User: What surface of bacterial NADH-quinone oxidoreductase does this minibinder cover?

Target: MLKDRIDKALAPLSLEKVAPGDYSKTGYHLEVDADPVKMPQVAQALLGEGCFLESLTALDFPEHFTVVYHFANFRELCRTAVHARVPKGQEAPTISHIYPGANWYEREVYDLFGLKFAGHPNLKRILLPETADFHPLLKDFGATQSDA

Starting binder: GEEERLRRNKERLKRNILEFLEELKEAIPEMKDKDLREKYTQTYKFMRRFRRQVDSIDDPEELKWYIFVYKYLRKMFKEAVRRERKMEELARQ

In silico complex, binder last:
């Protein structure tokens, strides 16, 4: 089934985690933890199994962002969550050349969090002007803004 | 004048954010998707801080930025809730 095909397609990449998910607890059937540098290869493998990119977002933690990619398939039920941990100060690779829909999601994440996507063809803000010096969804928003 | 319009827009934004905060508070415990729960928990905390900053805005253009960010986040949240409810309905069939 699709889960087994995805598992086989990801196996050569030696990812940190490829495991069944408990859908009733997490909302996804497959959990993948990947080093961000491997994300283009992960995206390509999922595209090759007929998956579409459902969403791309980020979660802010003290020392890192977790970039969250959700993939699905129109024909077979296997919602796949891919988590890539990006240390603060580092960039994630773009997957926009594999999934064109990632272009806008990556710009949204950049705008809201300041996380850059290396190789993105047009990584510019979509919500705030480039002259704005803040990123709304960082945990420390407001402390710096009110001091200014 | 512009100062009156700025003040009215600030008050409207603050009220709208309170509505959004209540929507988030009600929805988050019901979300099945673990990543969505964390995302909207972080959004809830952000929107509280965001609301507190509104009164300090003196530039009408900056206020427009705040209004746009608020509208965008609320729109994305409503779309996420609709998608999750549709998935739950399909799973029950």
């Amino acid at each position: 089934m699709l889960k087994d095909r995805i598992d086989k397609a990801l196996a050569p990449l030696s990812l940190e985690k490829v495991a069944p998910g408990d859908y009733s607890k997490t909302g996804y059937h497959l959990e993948v933890d990947a080093d961000p540098v491997k994300m283009p290869q992960v995206a390509q493998a999922l595209l090759g199994e007929g998956c579409f990119l459902e969403s791309l977002t980020a979660l802010d933690f003290p020392e890192h962002f977790t970039v969250v990619y959700h993939f699905a398939n129109f024909r077979e039920l296997c919602r796949t969550a891919v988590h890539a941990r990006v240390p603060k100060g580092q960039e994630a690779p773009t997957i926009s050349h594999i999934y064109p829909g990632a272009n806008w999601y990556e710009r949204e994440v950049y705008d809201l969090f300041g996380l850059k996507f290396a190789g993105h063809p047009n990584l510019k803000r979509i919500l705030l002007p480039e002259t704005a010096d803040f990123h709304p969804l960082l945990k420390d928003f407001g402390a710096t803004q009110s001091d200014a | 004048g512009e100062e009156e319009r700025l003040r009215r827009n600030k008050e409207r934004l603050k009220r709208n954010i309170l509505e959004f905060l209540e929507e988030l508070k009600e929805a988050i415990p019901e979300m099945k998707d673990k990543d969505l729960r964390e995302k909207y928990t972080q959004t809830y905390k952000f929107m509280r801080r965001f609301r507190r900053q509104v009164d300090s805005i003196d530039d009408p253009e900056e206020l427009k930025w705040y209004i746009f960010v608020y509208k965008y986040l609320r729109k994305m949240f409503k779309e996420a809730v609709r998608r999750e409810r549709k998935m739950e309905e399909l799973a029950r069939q």

Expert: Its second helix lies across the target strands bearing T57, L59, H70 and H83, and reaches a loop with nonpolar P136, L137 and F141. Its third helix covers target L127, L128 and E108. All structures and binding effects here are computed, and none is measured. Each step modifies the template, meaning the best design so far.

User: Should I prioritize K39I, R49L and Y66R when choosing which binders to make?

Expert: No, predicted binding falls. Binder K39 loses its hydrogen bond to target T57, and R49 trades hydrogen bonds to the backbone of target L138, K139 and F141 for leucine packing against F141. Binder position 66 loses its contact with that ring. Any of these losses could contribute.

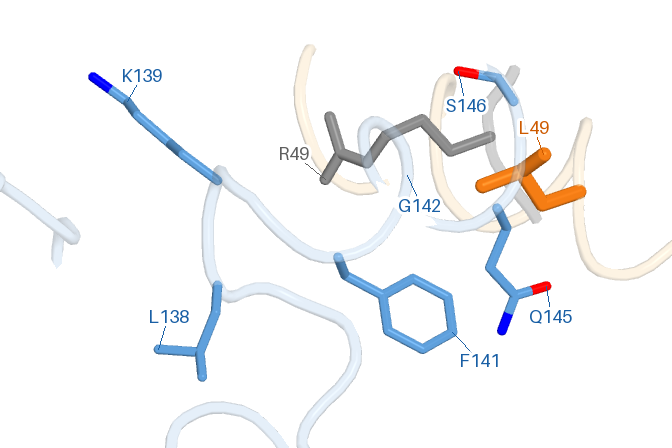
R49L near target L138, K139 and F141, with the old side chain gray, the new one orange and target residues blue. These views use one predicted model apiece and draw its polar contacts as dashes; some don't hold up in repeat predictions, and the text doesn't count them.

User: Hypothetically, would F46I with W65H make binding worse or better?

Expert: Worse, in the prediction. Binder F46 touches target P136, L137 and F141, whereas isoleucine reaches only L137. Histidine at 65 still meets target L128 and P129, but offers a smaller, more polar ring to these nonpolar residues.

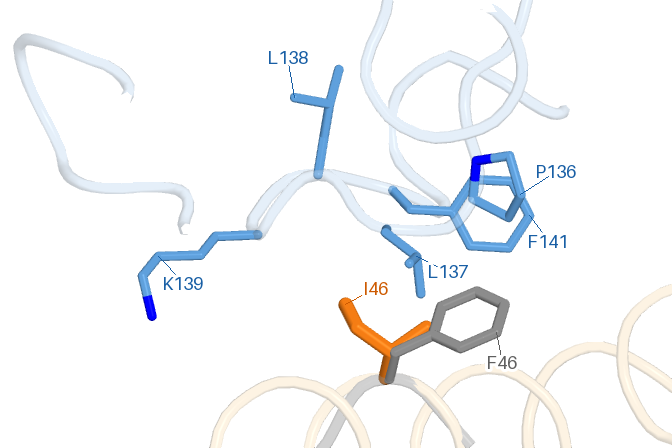
F46I beside target P136, L137 and F141.

User: What consequence do T43V and F46A have for binding?

Expert: Predicted binding becomes stronger, and both enter the template. Binder T43 has no steady contact, while valine, with a methyl replacing the hydroxyl, rests against target L137. Alanine at 46 only grazes the loop, yet binder F50 gains contact with target P136. Removing bulk may let the helix settle, though neither change is tested alone.

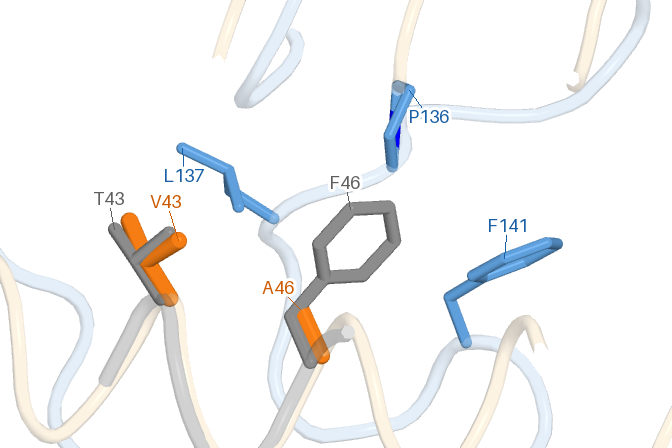
F46A and T43V with target P136, L137 and F141.

User: For my report, what is the expected effect of R49I with W65S?

Expert: They are expected to diminish binding. Isoleucine lies against target F141 but cannot make arginine's hydrogen bonds to the L138 and F141 backbone. Serine gives up most of tryptophan's contact with target L128, P129, A132 and F134. The cost could come from either site or both.

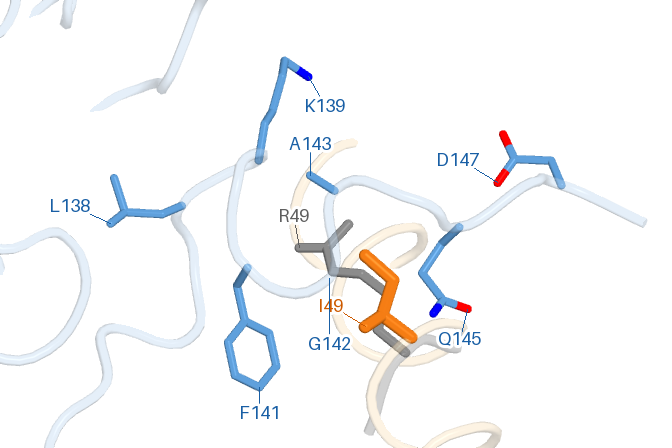
R49I beside target L138, K139 and F141.

User: Is the D33H, E38I variant worth synthesizing for tighter binding?

Expert: No, it is predicted to bind worse. Histidine hydrogen-bonds to target G27 and R79, but the aspartate's salt bridge with R79 disappears. Isoleucine at 38 keeps target L59 and loses F61. The new contacts may not repay the lost charge pair and packing.

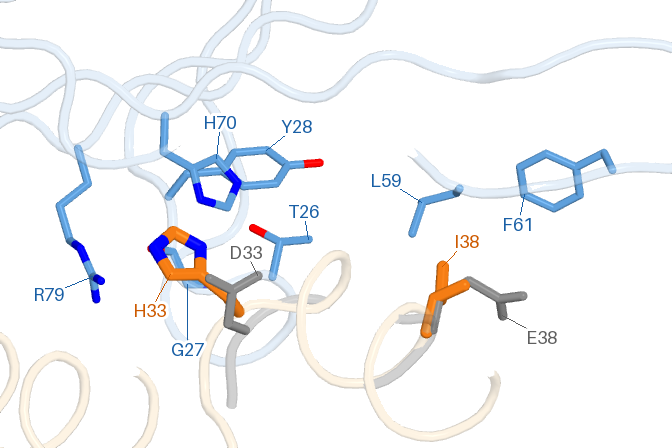
D33H and E38I with target G27, L59, F61 and R79.

User: Any binding benefit from K34I, E38K and A91E?

Expert: No predicted benefit and no harm, so the template stays. Binder position 34 keeps its hydrogen bond to target T26, which joins the two backbones, and adds contact with Y28. Despite their altered charges, binder positions 38 and 91 still touch target L59 and Y23, respectively.

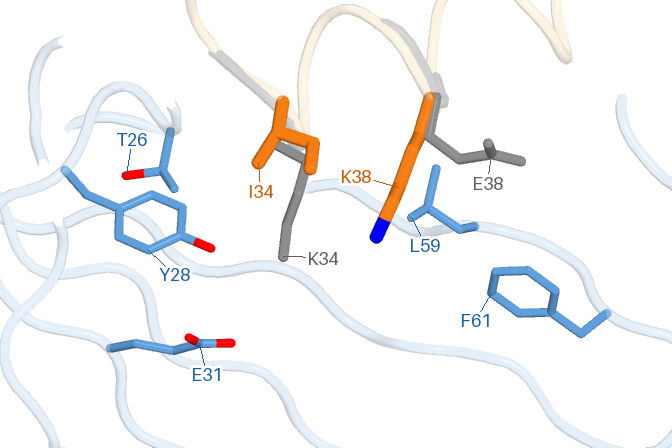
K34I and E38K with target T26, Y28, L59 and F61.

User: Should I prioritize K34I paired with W65S?

Expert: There is no particular reason to, as predicted binding is about the same. Isoleucine again adds target Y28, while serine only brushes the L128 and P129 patch that tryptophan covers. Either that large ring is dispensable, or gains elsewhere compensate, such as a hydrogen bond from binder R52 to the target G142 backbone.

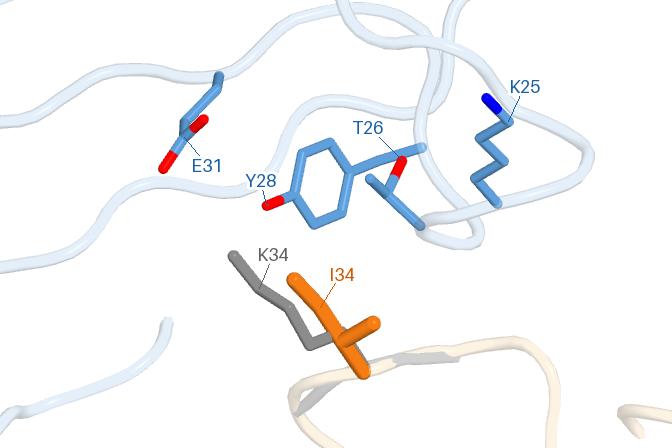
K34I among target K25, T26, Y28 and E31.

User: Would K32M, F50M and R52K make this a worse binder or a better one?

Expert: Neither, as modelled. Binder position 32 goes from skimming the target to resting on its Y23 and forming a backbone hydrogen bond with G27. Methionine at 50 keeps target F141 but loses P136, and neither residue at 52 makes steady contact. Gain and loss may cancel.

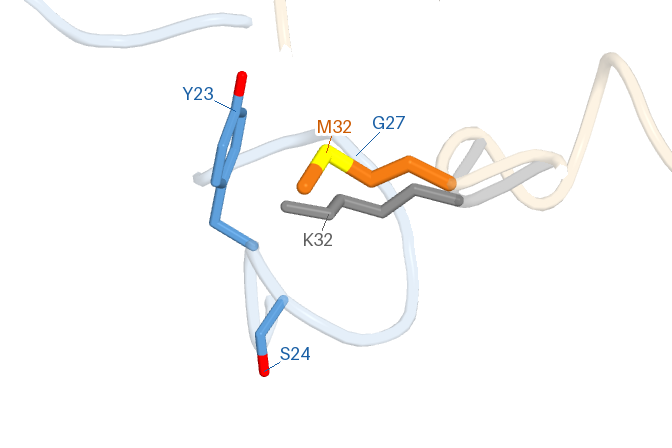
K32M near target Y23, S24 and G27.

User: What do W65R and A91E do to binding?

Expert: Predicted binding becomes far weaker. The binder cannot be placed reliably, so there are no new contacts to interpret. In the template, W65 covers target L128, P129, A132 and F134, and A91 touches target Y23. Since A91E is tolerated in another combination, a charge at the nonpolar patch is the likelier cause, but that is an inference.

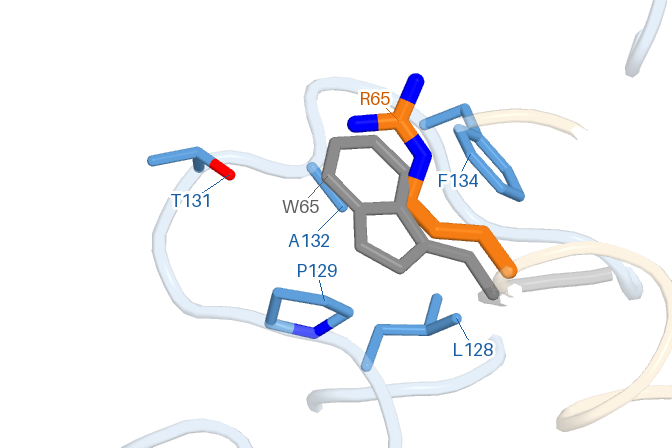
W65R with target L128, P129, A132 and F134.

User: In short, what effect should I expect from K34S, Q42N and A46F?

Expert: They are expected to diminish binding sharply, and the modelled complex is too uncertain to show why. Binder K34 and Q42 hydrogen-bond to the backbone of target T26 and D60 in the template. The shorter asparagine might not reach, and phenylalanine might crowd the loop now that binder V43 is present. Serine cannot be excluded either.

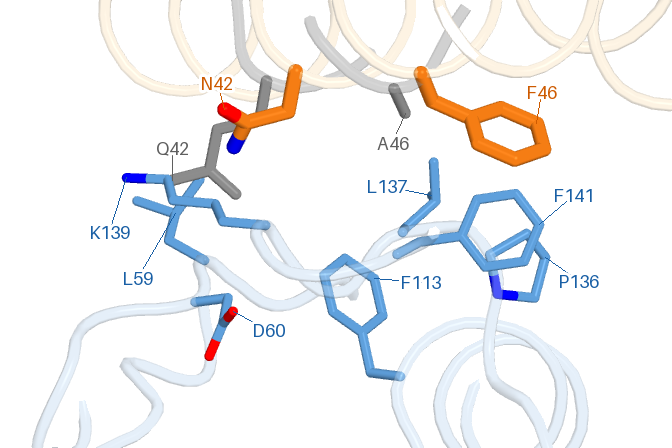
Q42N and A46F with target L59, D60, P136 and L137.

User: Is a variant with D35T, R48H and M76N worth making if I want tighter binding?

Expert: Probably not, since computed binding looks unchanged. Threonine exchanges aspartate's hydrogen bonds with target H70 and H83 for bonds with Y28, plausibly an even trade. Binder position 48 has no steady contact either way, and 76 remains at the fringe of target E108.

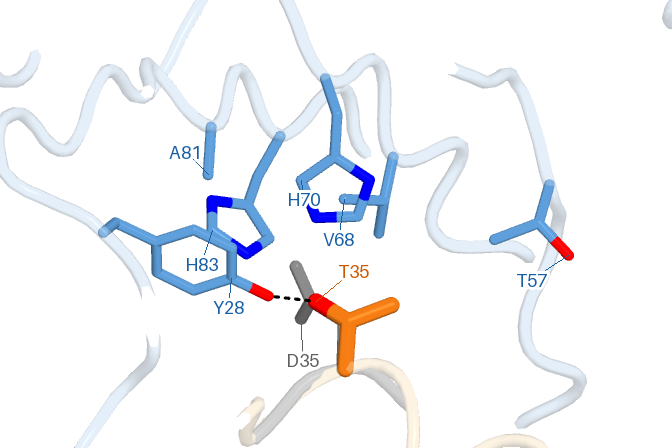
D35T among target Y28, V68, H70 and H83.

User: Any gain from K34R with F68Y?

Expert: Neither gain nor harm is predicted. Arginine keeps the backbone bond to target T26 and adds a hydrogen bond to Y28 and a salt bridge with E31. Tyrosine loses most of phenylalanine's contact with target L127. That may offset the additions, or competition from water may leave them worth little.

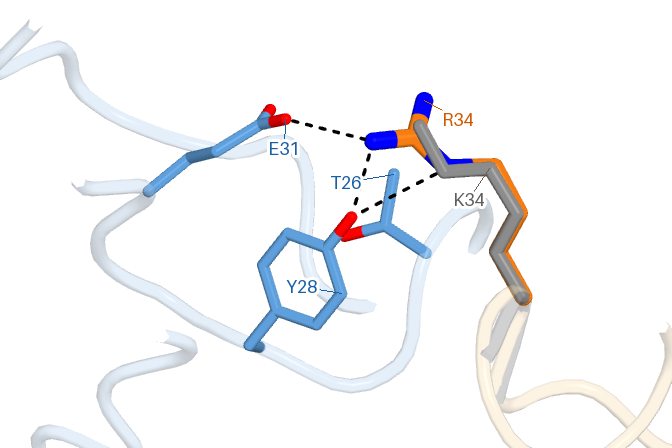
K34R with target T26, Y28 and E31.

User: Should R49I, Y72H and A91E together be a priority?

Expert: Yes, predicted binding rises, and all three join the template. Isoleucine replaces arginine's bonds to the target backbone with packing against F141 and G142. Histidine keeps tyrosine's hydrogen bond to target E108 and contact with L127, and adds W104. Glutamate stays on target Y23, reaches L77 and hydrogen-bonds to H29.

Elsewhere, binder E38 gains a salt bridge with target K139, and binder D33 replaces D35 in bonding to target H70. R49I and A91E each also occur in variants predicted to be weaker, so the credit goes to the combination.

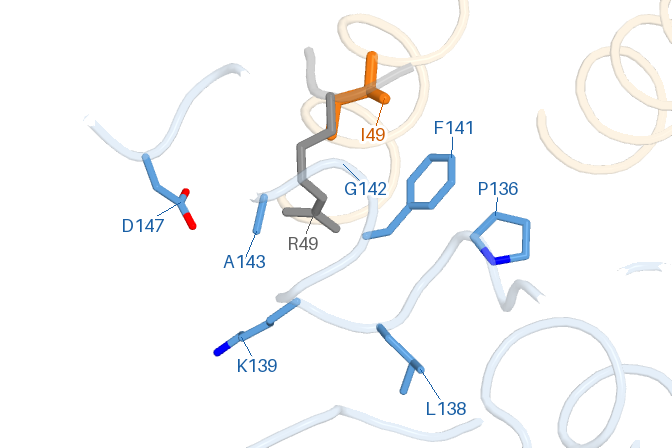
R49I with target K139, F141 and G142.

User: Suppose I introduce D33H and Q53L. Is binding worse or better?

Expert: Worse, by prediction. Binder D33 loses its salt bridge with target R79 and hydrogen bond to H70, although histidine hydrogen-bonds to R79 and the T26 backbone. Binder position 53 hardly meets target F141 in either form. Both variants containing D33H fall behind, which suggests that the negative charge matters.

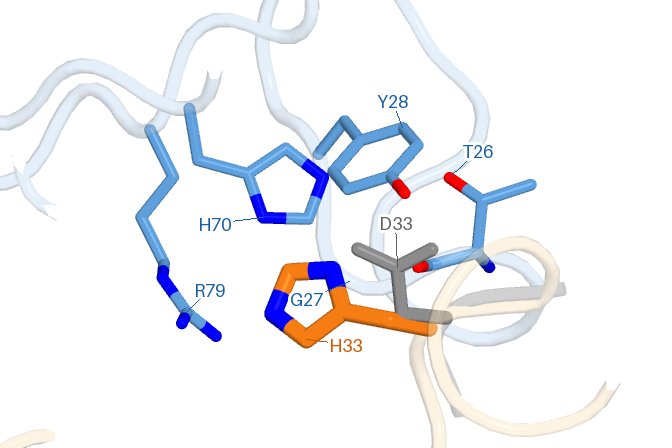
D33H among target T26, Y28, H70 and R79.

User: What is the consequence of E38A with Q42R?

Expert: Essentially none for predicted binding. Alanine keeps target L59 but gives up the salt bridge with K139. Arginine, like glutamine, lies against target L137 and K139, with its hydrogen bond moving from the L138 backbone to that of K139. Target R79 swaps its salt bridge from binder D33 to E84, which may cushion that loss.

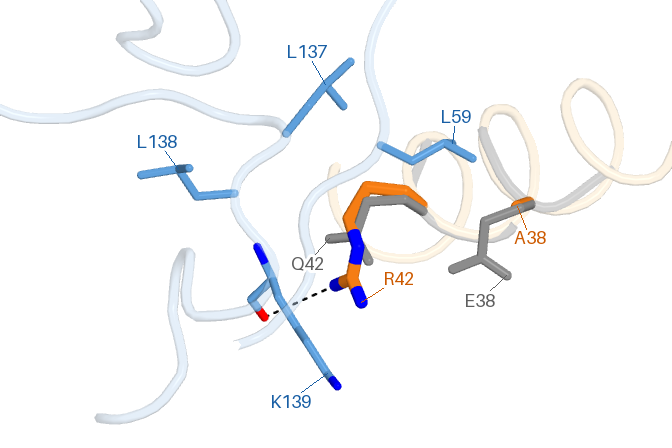
Q42R and E38A with target L59, L137, L138 and K139.

User: Briefly, what is the expected effect of M76L and E84F?

Expert: They are expected to reduce binding. Direct contacts explain little: binder position 76 only grazes target E108 before and after, and 84 loses a marginal touch on target Y23. The cost may be indirect, since binder K32, D33 and F68 lose interactions with target Y23, H70 and L127, respectively.

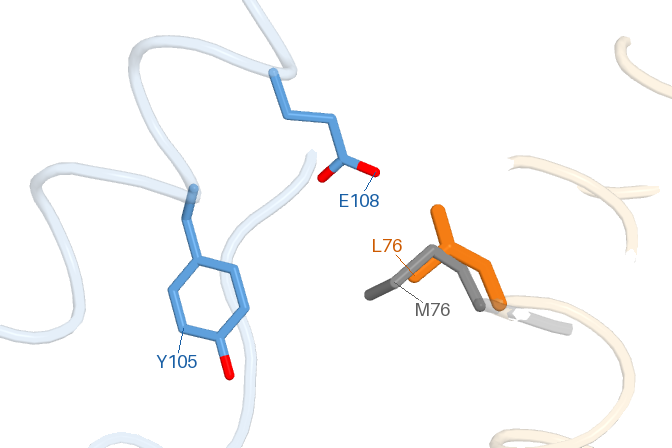
M76L near target Y105 and E108.

User: For tighter binding, is it worth synthesizing L36V, A46S and F68A together?

Expert: Probably not, as modelled binding holds level. Serine keeps alanine's contact with target F141 and adds a hydrogen bond to the P136 backbone. Alanine at 68 largely lets go of target L127, while binder position 36 stays peripheral. A small polar residue at 46 thus seems tolerable.

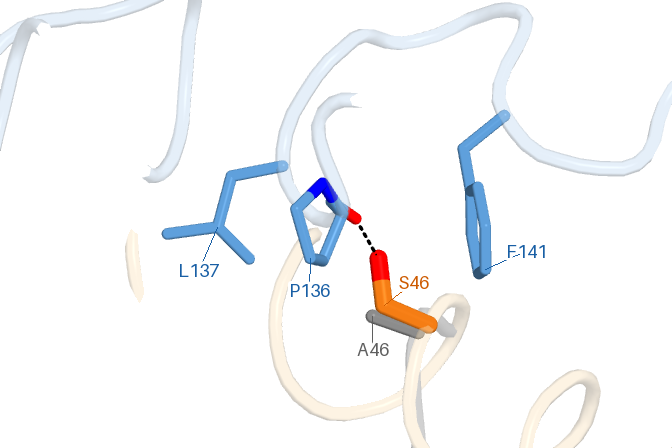
A46S beside target P136, L137 and F141.

User: Any binding benefit from L36R, R52S and R83N?

Expert: None, the set is a predicted liability. Binder R83 lies against target E54 and forms a salt bridge with it, and the shorter, neutral asparagine does neither. Binder positions 36 and 52 have little or no contact before or after. The lost charge pair is a plausible cause, though binder D33 also loses its bond to target H70.

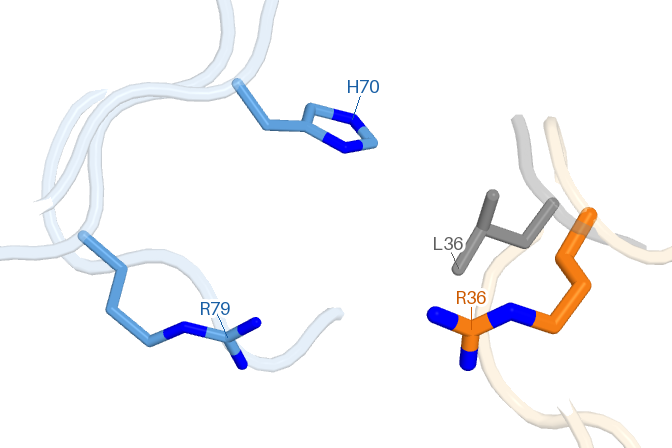
L36R near target H70 and R79.

User: Which design comes out best overall?

Expert: The template carrying T43V, F46A, R49I, Y72H and A91E. It is predicted to bind far better than the starting design, with a confidently modelled interface.

Its sequence: GEEERLRRNKERLKRNILEFLEELKEAIPEMKDKDLREKYTQVYKAMRIFRRQVDSIDDPEELKWYIFVYKHLRKMFKEAVRRERKMEELERQ

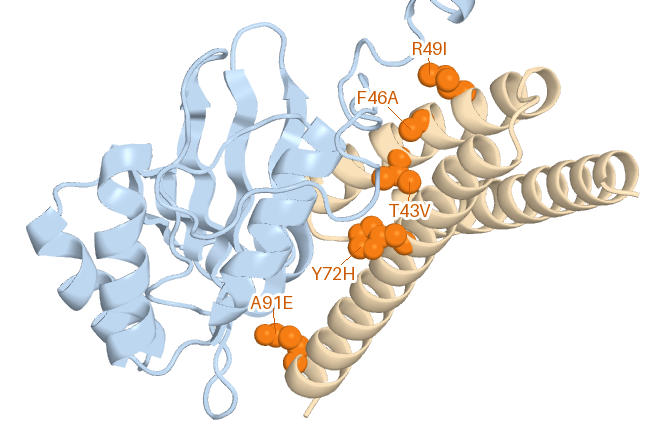
The whole final complex, with the target pale blue, the binder pale orange and side chains that differ from the start as orange spheres.

User: What does this target want from a binder?

Expert: The predictions favor nonpolar packing along the target loop from P136 to G142, supplied by binder V43, I49 and F50, with a small residue at 46. On the third helix, they favor H72 against target W104 and E108, and E91 reaching target Y23, H29 and L77. These preferences all come from combined changes.

They also favor keeping complementary polar partners: acidic binder D33 by target R79, basic binder R83 by target E54, and hydrogen-bonding side chains at binder 39 and 42 for target T57 and the loop backbone. Binder W65 suits the nonpolar patch around target L128, although serine is tolerated in one pairing.

The predictions argue against histidine at binder 33, arginine at 65, renewed bulk at 46 and removing the charge at 83. Extra contacts at binder 32 or 34 bring no predicted gain in the combinations tried, so each new contact has to be weighed against what the rest of the interface gives up.